The target is large ribosomal subunit protein bL25 from Pseudomonadota, possibly just one domain of it.

Target sequence: MVKITFNAEKREKAGKGAARACRREGRVPAVIYGGKQESVMISLHPVELEKALDTVGFYDADIEVVLDGKKHNVKCQDVQFHPVSDKPIHVDFLRK

Starting nanobody (numbered sequentially, not by an antibody scheme): EVQLVESGGGLVQAGGSLRLSCVASGITISNSLLAWYRQPPGNERDWVATIVKDYLDYADSVKGRFTVSRDNAKNTLYLQMNSLEPEDTATYYCWDENNGIWGQGTLVTVSS

Predicted complex (target, then binder):
């Protein structure tokens, strides 16, 4: 069983272009949903994400997202990749 | 331009039903994380439900009474509200995570 940890920062829900602004700052936007709770919008460090994506079993891994000093246990549900650069541009996490 | 427009609100008696619609333009809703929220008069906006592809999640306060669905051909998100109670009175909003936008809202008033 593979365990992966991301250090994340919270993003605001509102505002057109928030995901674009996140990417301009060199971060990857992501969302945590499920668990009978509203979704939480976050940003990930691209180096951490790219290293995690190279891990065998990433999509089955137990993932821990650290947000404001709190740990969230999630699974990766989807990763969106840029069609030309093949870089990750958005990540969906489902609460365990 | 990405736009979300809610409709279907109105006055309904307790125990009644309403179906709200959220019509999306400029996006394909089948690929988006979408949510319903509601804001009771004088209160904060509360989460109601989330839909992502085939995944559905509901707040405990509405589970079993409300159902989220979508019609991809019409690019429309629905909220079917059954067994309505006065506590369900609120302005209902749809929200799209991918674009970070809210609809304008539609008012639902439930009377005794």
């Amino acid at each position: 069983m593979v365990k992966i940890t991301f250090n994340a920062e919270k993003r605001e829900k509102a505002g057109k272009g928030a995901a674009r602004a996140c990417r301009r700052e060199g971060r990857v936007p992501a969302v945590i949903y499920g668990g009978k709770q509203e979704s939480v919008m976050i940003s990930l460090h691209p180096v951490e994400l790219e290293k995690a994506l190279d891990t065998v079993g990433f999509y089955d891994a137990d993932i821990e997202v650290v947000l404001d000093g709190k740990k969230h246990n999630v699974k990766c549900q989807d990763v969106q990749f840029h069609p030309v650069s093949d870089k990750p541009i958005h990540v969906d996490f489902l609460r365990k | 331009e990405v736009q979300l427009v809610e409709s279907g609100g109105g006055l309904v008696q307790a125990g009644g039903s309403l179906r709200l619609s959220c019509v999306a333009s400029g996006i394909t809703i089948s690929n988006s994380l979408l949510a319903w929220y509601r804001q009771p008069p004088g209160n904060e906006r509360d989460w109601v439900a989330t839909i992502v592809k085939d995944y559905l999640d509901y707040a405990d306060s509405v589970k079993g009474r409300f159902t989220v669905s979508r019609d991809n051909a019409k690019n429309t998100l629905y909220l079917q509200m059954n067994s309505l109670e006065p506590e369900d009175t609120a302005t209902y909003y749809c929200w799209d995570e991918n674009n970070g936008i809210w609809g304008q809202g539609t008012l639902v008033t439930v009377s005794s």

All structures and outcomes here are computed rather than measured, and each verdict on binding comes from a predicted score for the interface.

## Mutant 1: L33Y

L33Y, in CDR1, comes out far behind the starting design in the prediction. The binder's Leu33 rests against Val31 and Tyr33 on the target's strands, whereas with tyrosine the complex cannot be modelled reliably. A larger, rigid ring probably does not fit this hydrophobic spot.

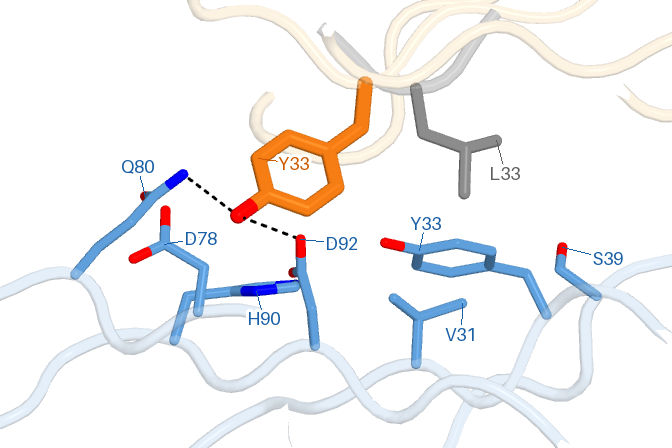
L33Y near target Val31, Tyr33 and Ser39, with the old side chain gray, the new one orange and target residues blue. Throughout, dashed lines are the polar contacts of just the one model drawn; only those that persist from model to model count as bonds in the text.

## Mutant 2: D57N

D57N, in CDR2, underperforms the starting design badly in silico. The binder's Asp57 lies against target Gly34 and hydrogen-bonds to the backbone of Gly35 and Lys36. Asparagine is nearly the same shape but yields no dependable pose, suggesting that this loop favors a charged hydrogen-bond acceptor.

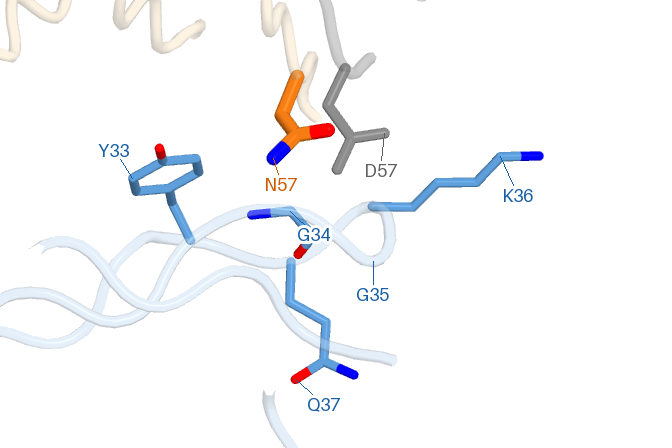
D57N beside target Gly34, Gly35 and Lys36.

## Mutant 3: E97S

E97S, in CDR3, comes out ahead in the prediction and becomes the current lead. The binder's Glu97 forms a salt bridge with target Arg11, hydrogen-bonds to His90 and presses against Val31, Met41 and His90. Serine only grazes Val31 and Met41.

Elsewhere, binder Leu33 reaches target Ser39, and binder Asn98 gains a backbone-to-backbone hydrogen bond with target Ala19. Holding a charge against hydrophobic residues may cost more than the salt bridge repays, and a smaller side chain may let CDR3 settle.

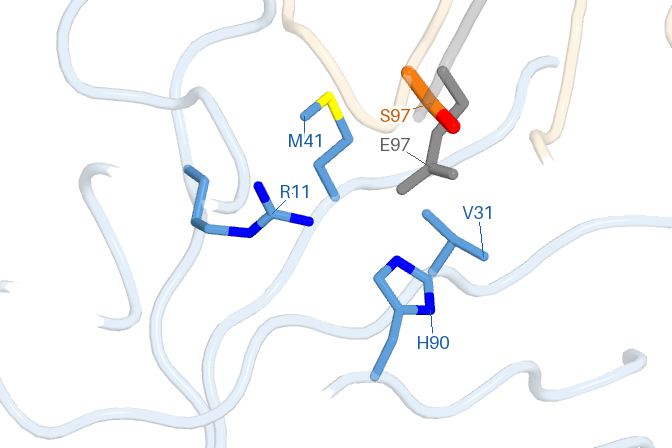
E97S with target Arg11, Val31, Met41 and His90.

## Mutant 4: Y55V

By the score, the CDR2 edit Y55V is inferior to the current lead. The binder's Tyr55 covers target Tyr33, Gly34 and Leu94, and valine keeps Tyr33 and Leu94 but misses Gly34.

Binder Lys53 gains a salt bridge to target Asp92, and binder Asp57 shifts a hydrogen bond from target Gly35 to Gly34. Target Lys36 now touches Asp57 more closely but loses binder Trp47 and its salt bridge with binder Asp60. Valine seems too small to hold the original arrangement.

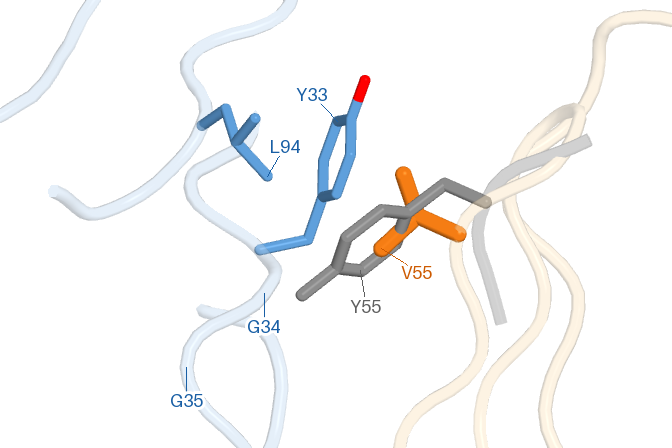
Y55V with target Tyr33, Gly34 and Leu94.

## Mutant 5: D57S

D57S falls far behind the current lead in the prediction. The model finds no convincing placement for the binder once Asp57's hydrogen bonds to the backbone of target Gly35 and Lys36 are left to a short, neutral serine. As with asparagine, polarity alone appears insufficient.

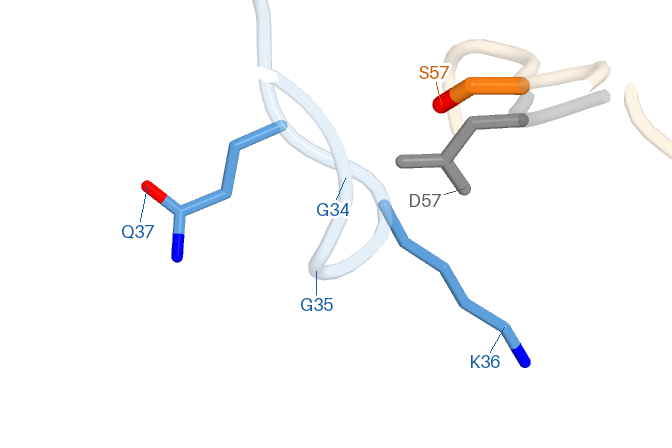
D57S next to target Gly34, Gly35 and Lys36.

## Mutant 6: Y55H

Y55H underperforms the current lead in silico. Histidine touches the same target residues as tyrosine: Tyr33, Gly34 and Leu94. However, binder Asp57 again trades the backbone of target Gly35 for that of Gly34, and binder Asp60 again loses its salt bridge to target Lys36. Tyrosine's larger ring may help keep the neighboring polar contacts aligned.

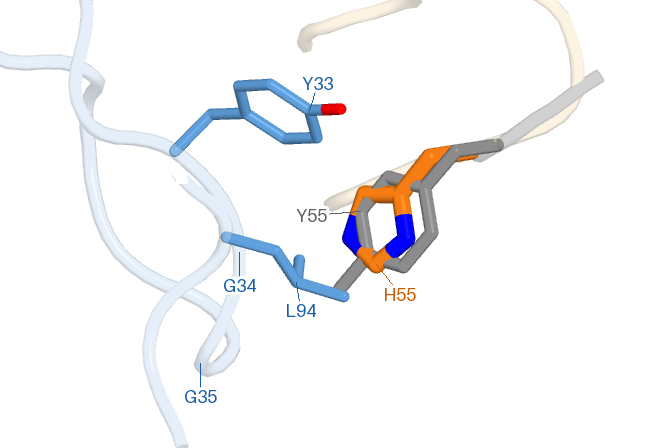
Y55H with target Tyr33, Gly34 and Leu94.

## Mutant 7: Y55G

Y55G is far inferior to the current lead by the score. Glycine makes no lasting contact where tyrosine covers target Tyr33, Gly34 and Leu94, and the binder adopts a different pose. Removing the side chain costs more than shrinking it, which suggests that Tyr55 is an anchor.

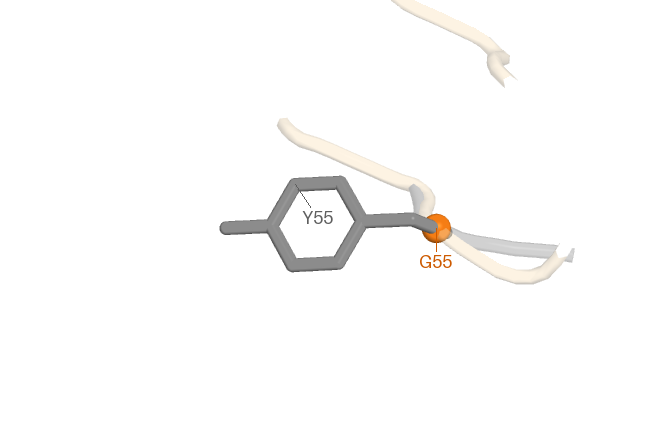
Y55G, with the old binder laid onto the new pose and no target residue close enough to draw.

## Mutant 8: K53D

With K53D in CDR2, the mutant comes out far behind the current lead in the prediction. The binder's Lys53 forms a salt bridge with target Asp78, and the aspartate version has no trustworthy pose. Reversing the charge probably turns attraction into repulsion, especially with target Asp92 also nearby.

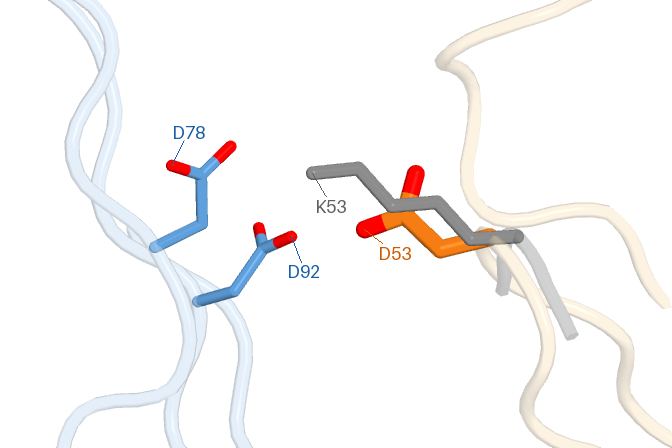
K53D laid onto the earlier design's pose, with target Asp78 and Asp92.

## Mutant 9: V52P

V52P, also in CDR2, underperforms the current lead by a wide margin in silico. The binder's Val52 sits against target Tyr33, but with proline the docking becomes uncertain. Proline restricts the backbone and lacks an amide hydrogen, so it may distort the loop that presents Lys53 and Tyr55.

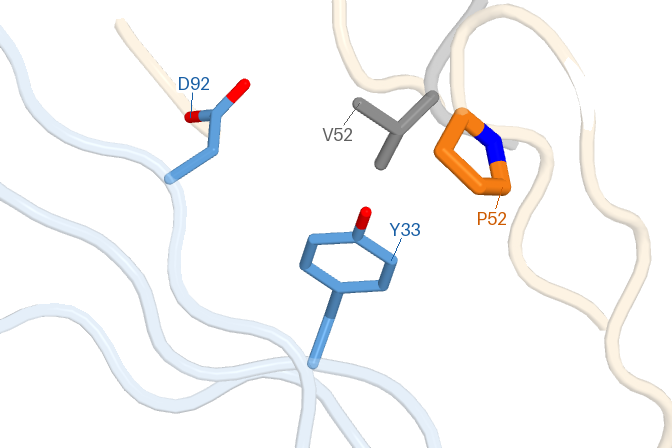
V52P near target Tyr33 and Asp92.

## Mutant 10: N31P

N31P, in CDR1, comes out about level with the current lead in the prediction and is not carried forward. Asparagine and proline both just brush target Gln80. The loop apparently tolerates a constrained backbone here, and the asparagine amide seems dispensable.

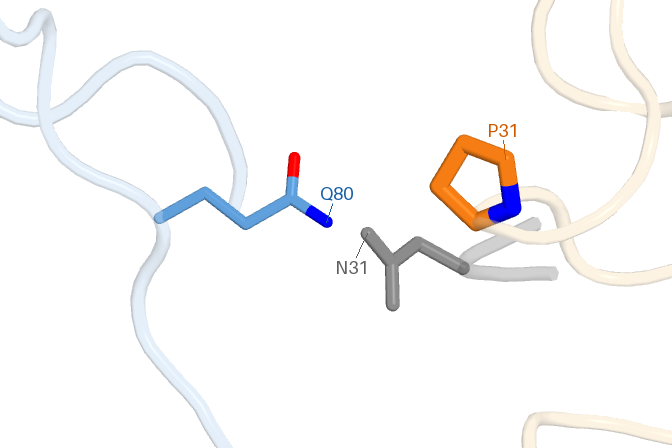
N31P beside target Gln80.

## Mutant 11: N31V

By the score, N31V is far inferior to the current lead. Valine loses the faint contact with target Gln80, but the larger changes lie elsewhere. Binder Leu33 leaves target Ser39, and binder Trp95 moves toward Ser39, giving up its packing and backbone hydrogen bond with target Lys13.

New contacts from binder Asp57 to target Lys36 and binder Asn99 to target Gly15 do not compensate. Since proline is tolerated, an effect on loop shape seems likelier than a need for the amide.

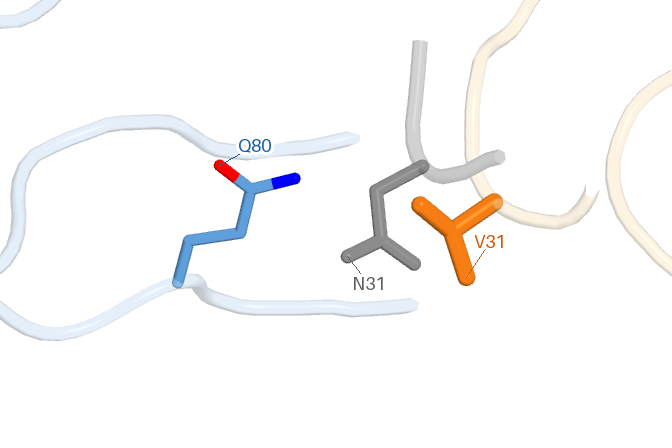
N31V near target Gln80.

## Mutant 12: L56T

L56T, in CDR2, performs about the same as the current lead in silico, so leucine stays. Neither side chain keeps a consistent contact with the target. Although it lies between the binder's Tyr55 and Asp57, this position probably faces away from the interface.

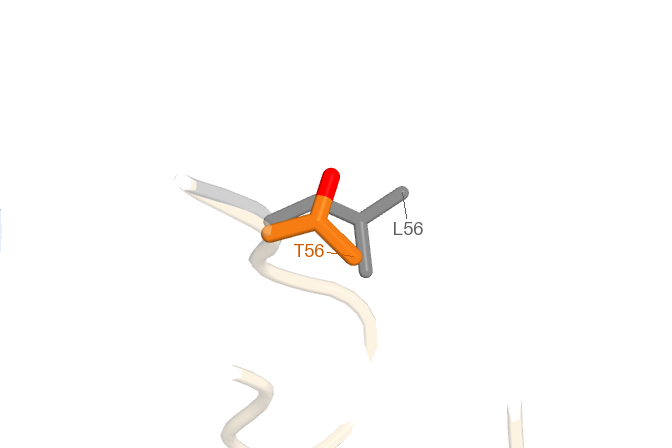
L56T, with no target residue near enough to be drawn.

## Mutant 13: N31Q

N31Q lands far behind the current lead in the prediction. Glutamine skims target Gln80 just as asparagine does, so the local contact does not explain the drop. Binder Glu1 gains a salt bridge to target Lys16, but binder Leu33 loses target Ser39 and binder Asp57 shifts its packing from target Gly34 to Lys36. As with valine, binder Trp95 loses its hydrogen bond to the target's Lys13 backbone.

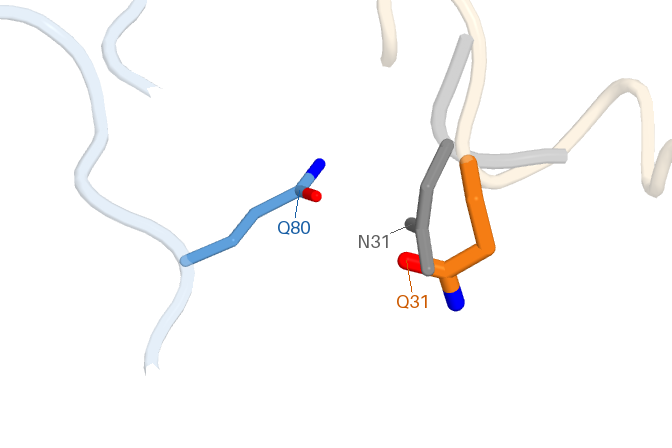
N31Q beside target Gln80.

## Mutant 14: S97L

S97L, in CDR3, underperforms the current lead heavily in silico. Serine sits lightly by target Val31 and Met41, but leucine settles against Ser39 instead, and binder Leu33 loses its own contact there. The hydrogen bonds from binder Trp95 to target Lys13 and binder Asn98 to target Ala19 also disappear. With both glutamate and leucine trailing serine, limited room is the simplest inference.

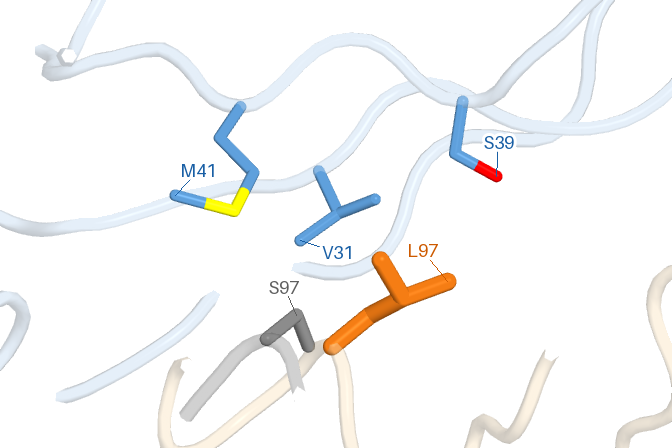
S97L with target Val31, Ser39 and Met41.

## Mutant 15: N99L

The CDR3 edit N99L is far inferior to the current lead by the score. Asparagine has only a glancing contact with target Ala18, while the leucine mutant forms a backbone-to-backbone hydrogen bond with target Gly15. Meanwhile, binder Trp95 comes away from target Lys13, and binder Leu33 from target Ser39. The new bond appears to come with a costly shift of CDR3.

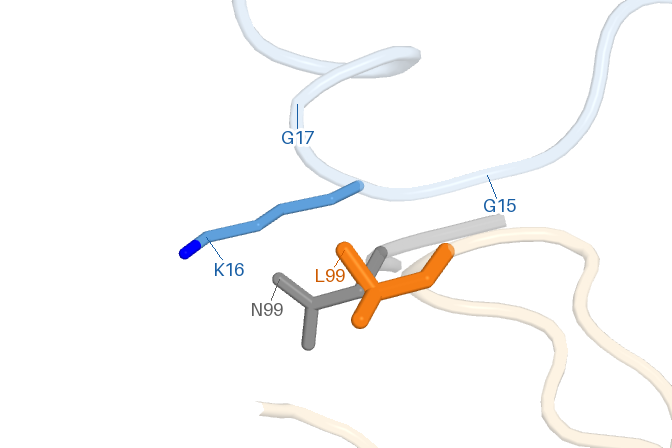
N99L near target Gly15, Lys16 and Gly17.

## Mutant 16: G100A

G100A, in CDR3, outperforms the current lead in silico and replaces it. The binder's Gly100 only skirts target Lys13, Ala14, Gly15 and Ala18. Alanine nestles against Ala14, Gly17 and Ala18 and makes a backbone-to-backbone hydrogen bond with Gly15, while binder Ser97 closes in on target Met41.

A methyl group plausibly fills a shallow hollow among these small residues and steadies CDR3. This time the Gly15 bond arrives without costing Trp95 its hold on target Lys13.

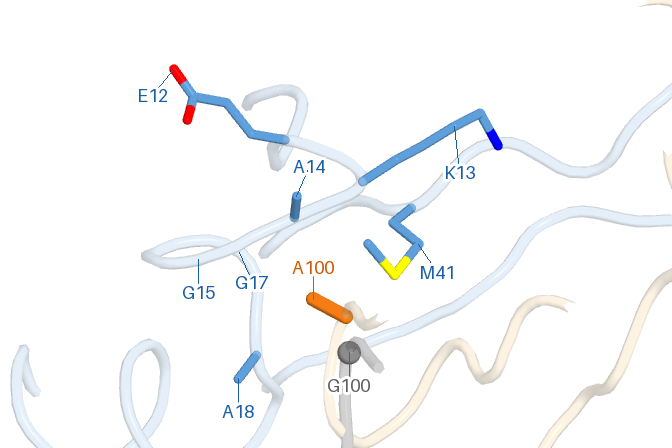
G100A with target Ala14, Gly15, Gly17 and Ala18.

## Mutant 17: D57E

D57E is about even with the current lead by the score, so aspartate stays. Glutamate keeps the contact with target Gly34 and the hydrogen bonds to the backbone of Gly35 and Lys36. It adds packing against Lys36, and binder Lys53 gains a salt bridge to target Asp92. Set beside the asparagine and serine mutants, this suggests that the carboxylate matters more than its exact reach.

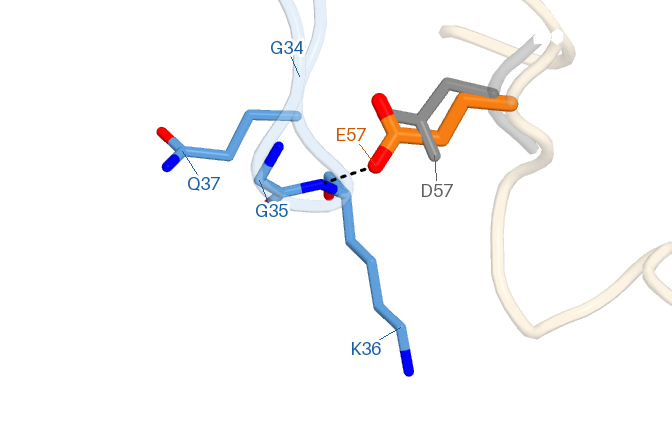
D57E beside target Gly34, Gly35 and Lys36.

## What the predictions favor

The best design overall is E97S+G100A, which has a confidently modelled interface and comes out far ahead of the starting nanobody in the prediction.

Final sequence: EVQLVESGGGLVQAGGSLRLSCVASGITISNSLLAWYRQPPGNERDWVATIVKDYLDYADSVKGRFTVSRDNAKNTLYLQMNSLEPEDTATYYCWDSNNAIWGQGTLVTVSS

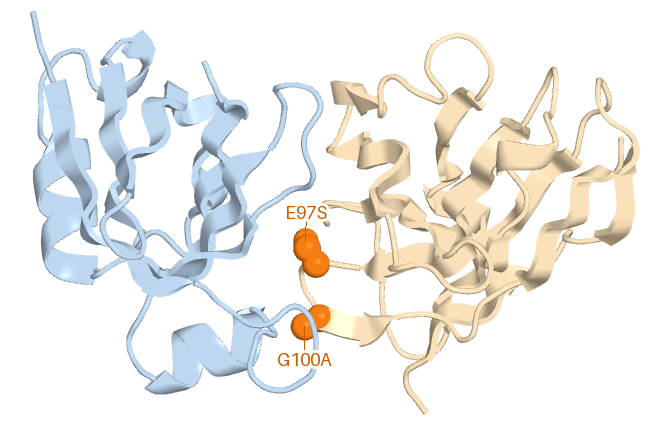
The final complex, with the target pale blue, the binder pale orange and the side chains changed from the start as orange spheres.

On the target's strands, the predictions favor hydrophobic side chains of the right size. Binder Leu33 and Val52 meet the Val31 and Tyr33 surface, and a full tyrosine ring at binder position 55 spans target Tyr33, Gly34 and Leu94. Beside this patch, target Asp78 suits a positive partner such as binder Lys53.

The target loop from Gly34 to Glu38 favors a carboxylate at binder position 57, either aspartate or glutamate. The binder's framework adds modelled support through Trp47 along that loop, Asp60 at target Lys36, and Tyr37 at target Lys13 and Glu38, though none of these was varied.

In CDR3, the predictions favor small residues: serine at 97 against target Met41, and alanine at 100 against target Ala14, Gly17 and Ala18. Binder Asn98 and Asn99 hydrogen-bond to target Ala19 and Arg20. Binder Trp95 on target Lys13 looks worth preserving, since several of the largest predicted drops disturb it.

The edits to avoid are tyrosine at binder position 33, proline at 52, a negative charge at 53, smaller residues at 55, neutral residues at 57, and leucine at 97 or 99. Light contact does not make a position free to change: 56 accepts threonine and 31 accepts proline, yet valine or glutamine at 31 is predicted to be very costly.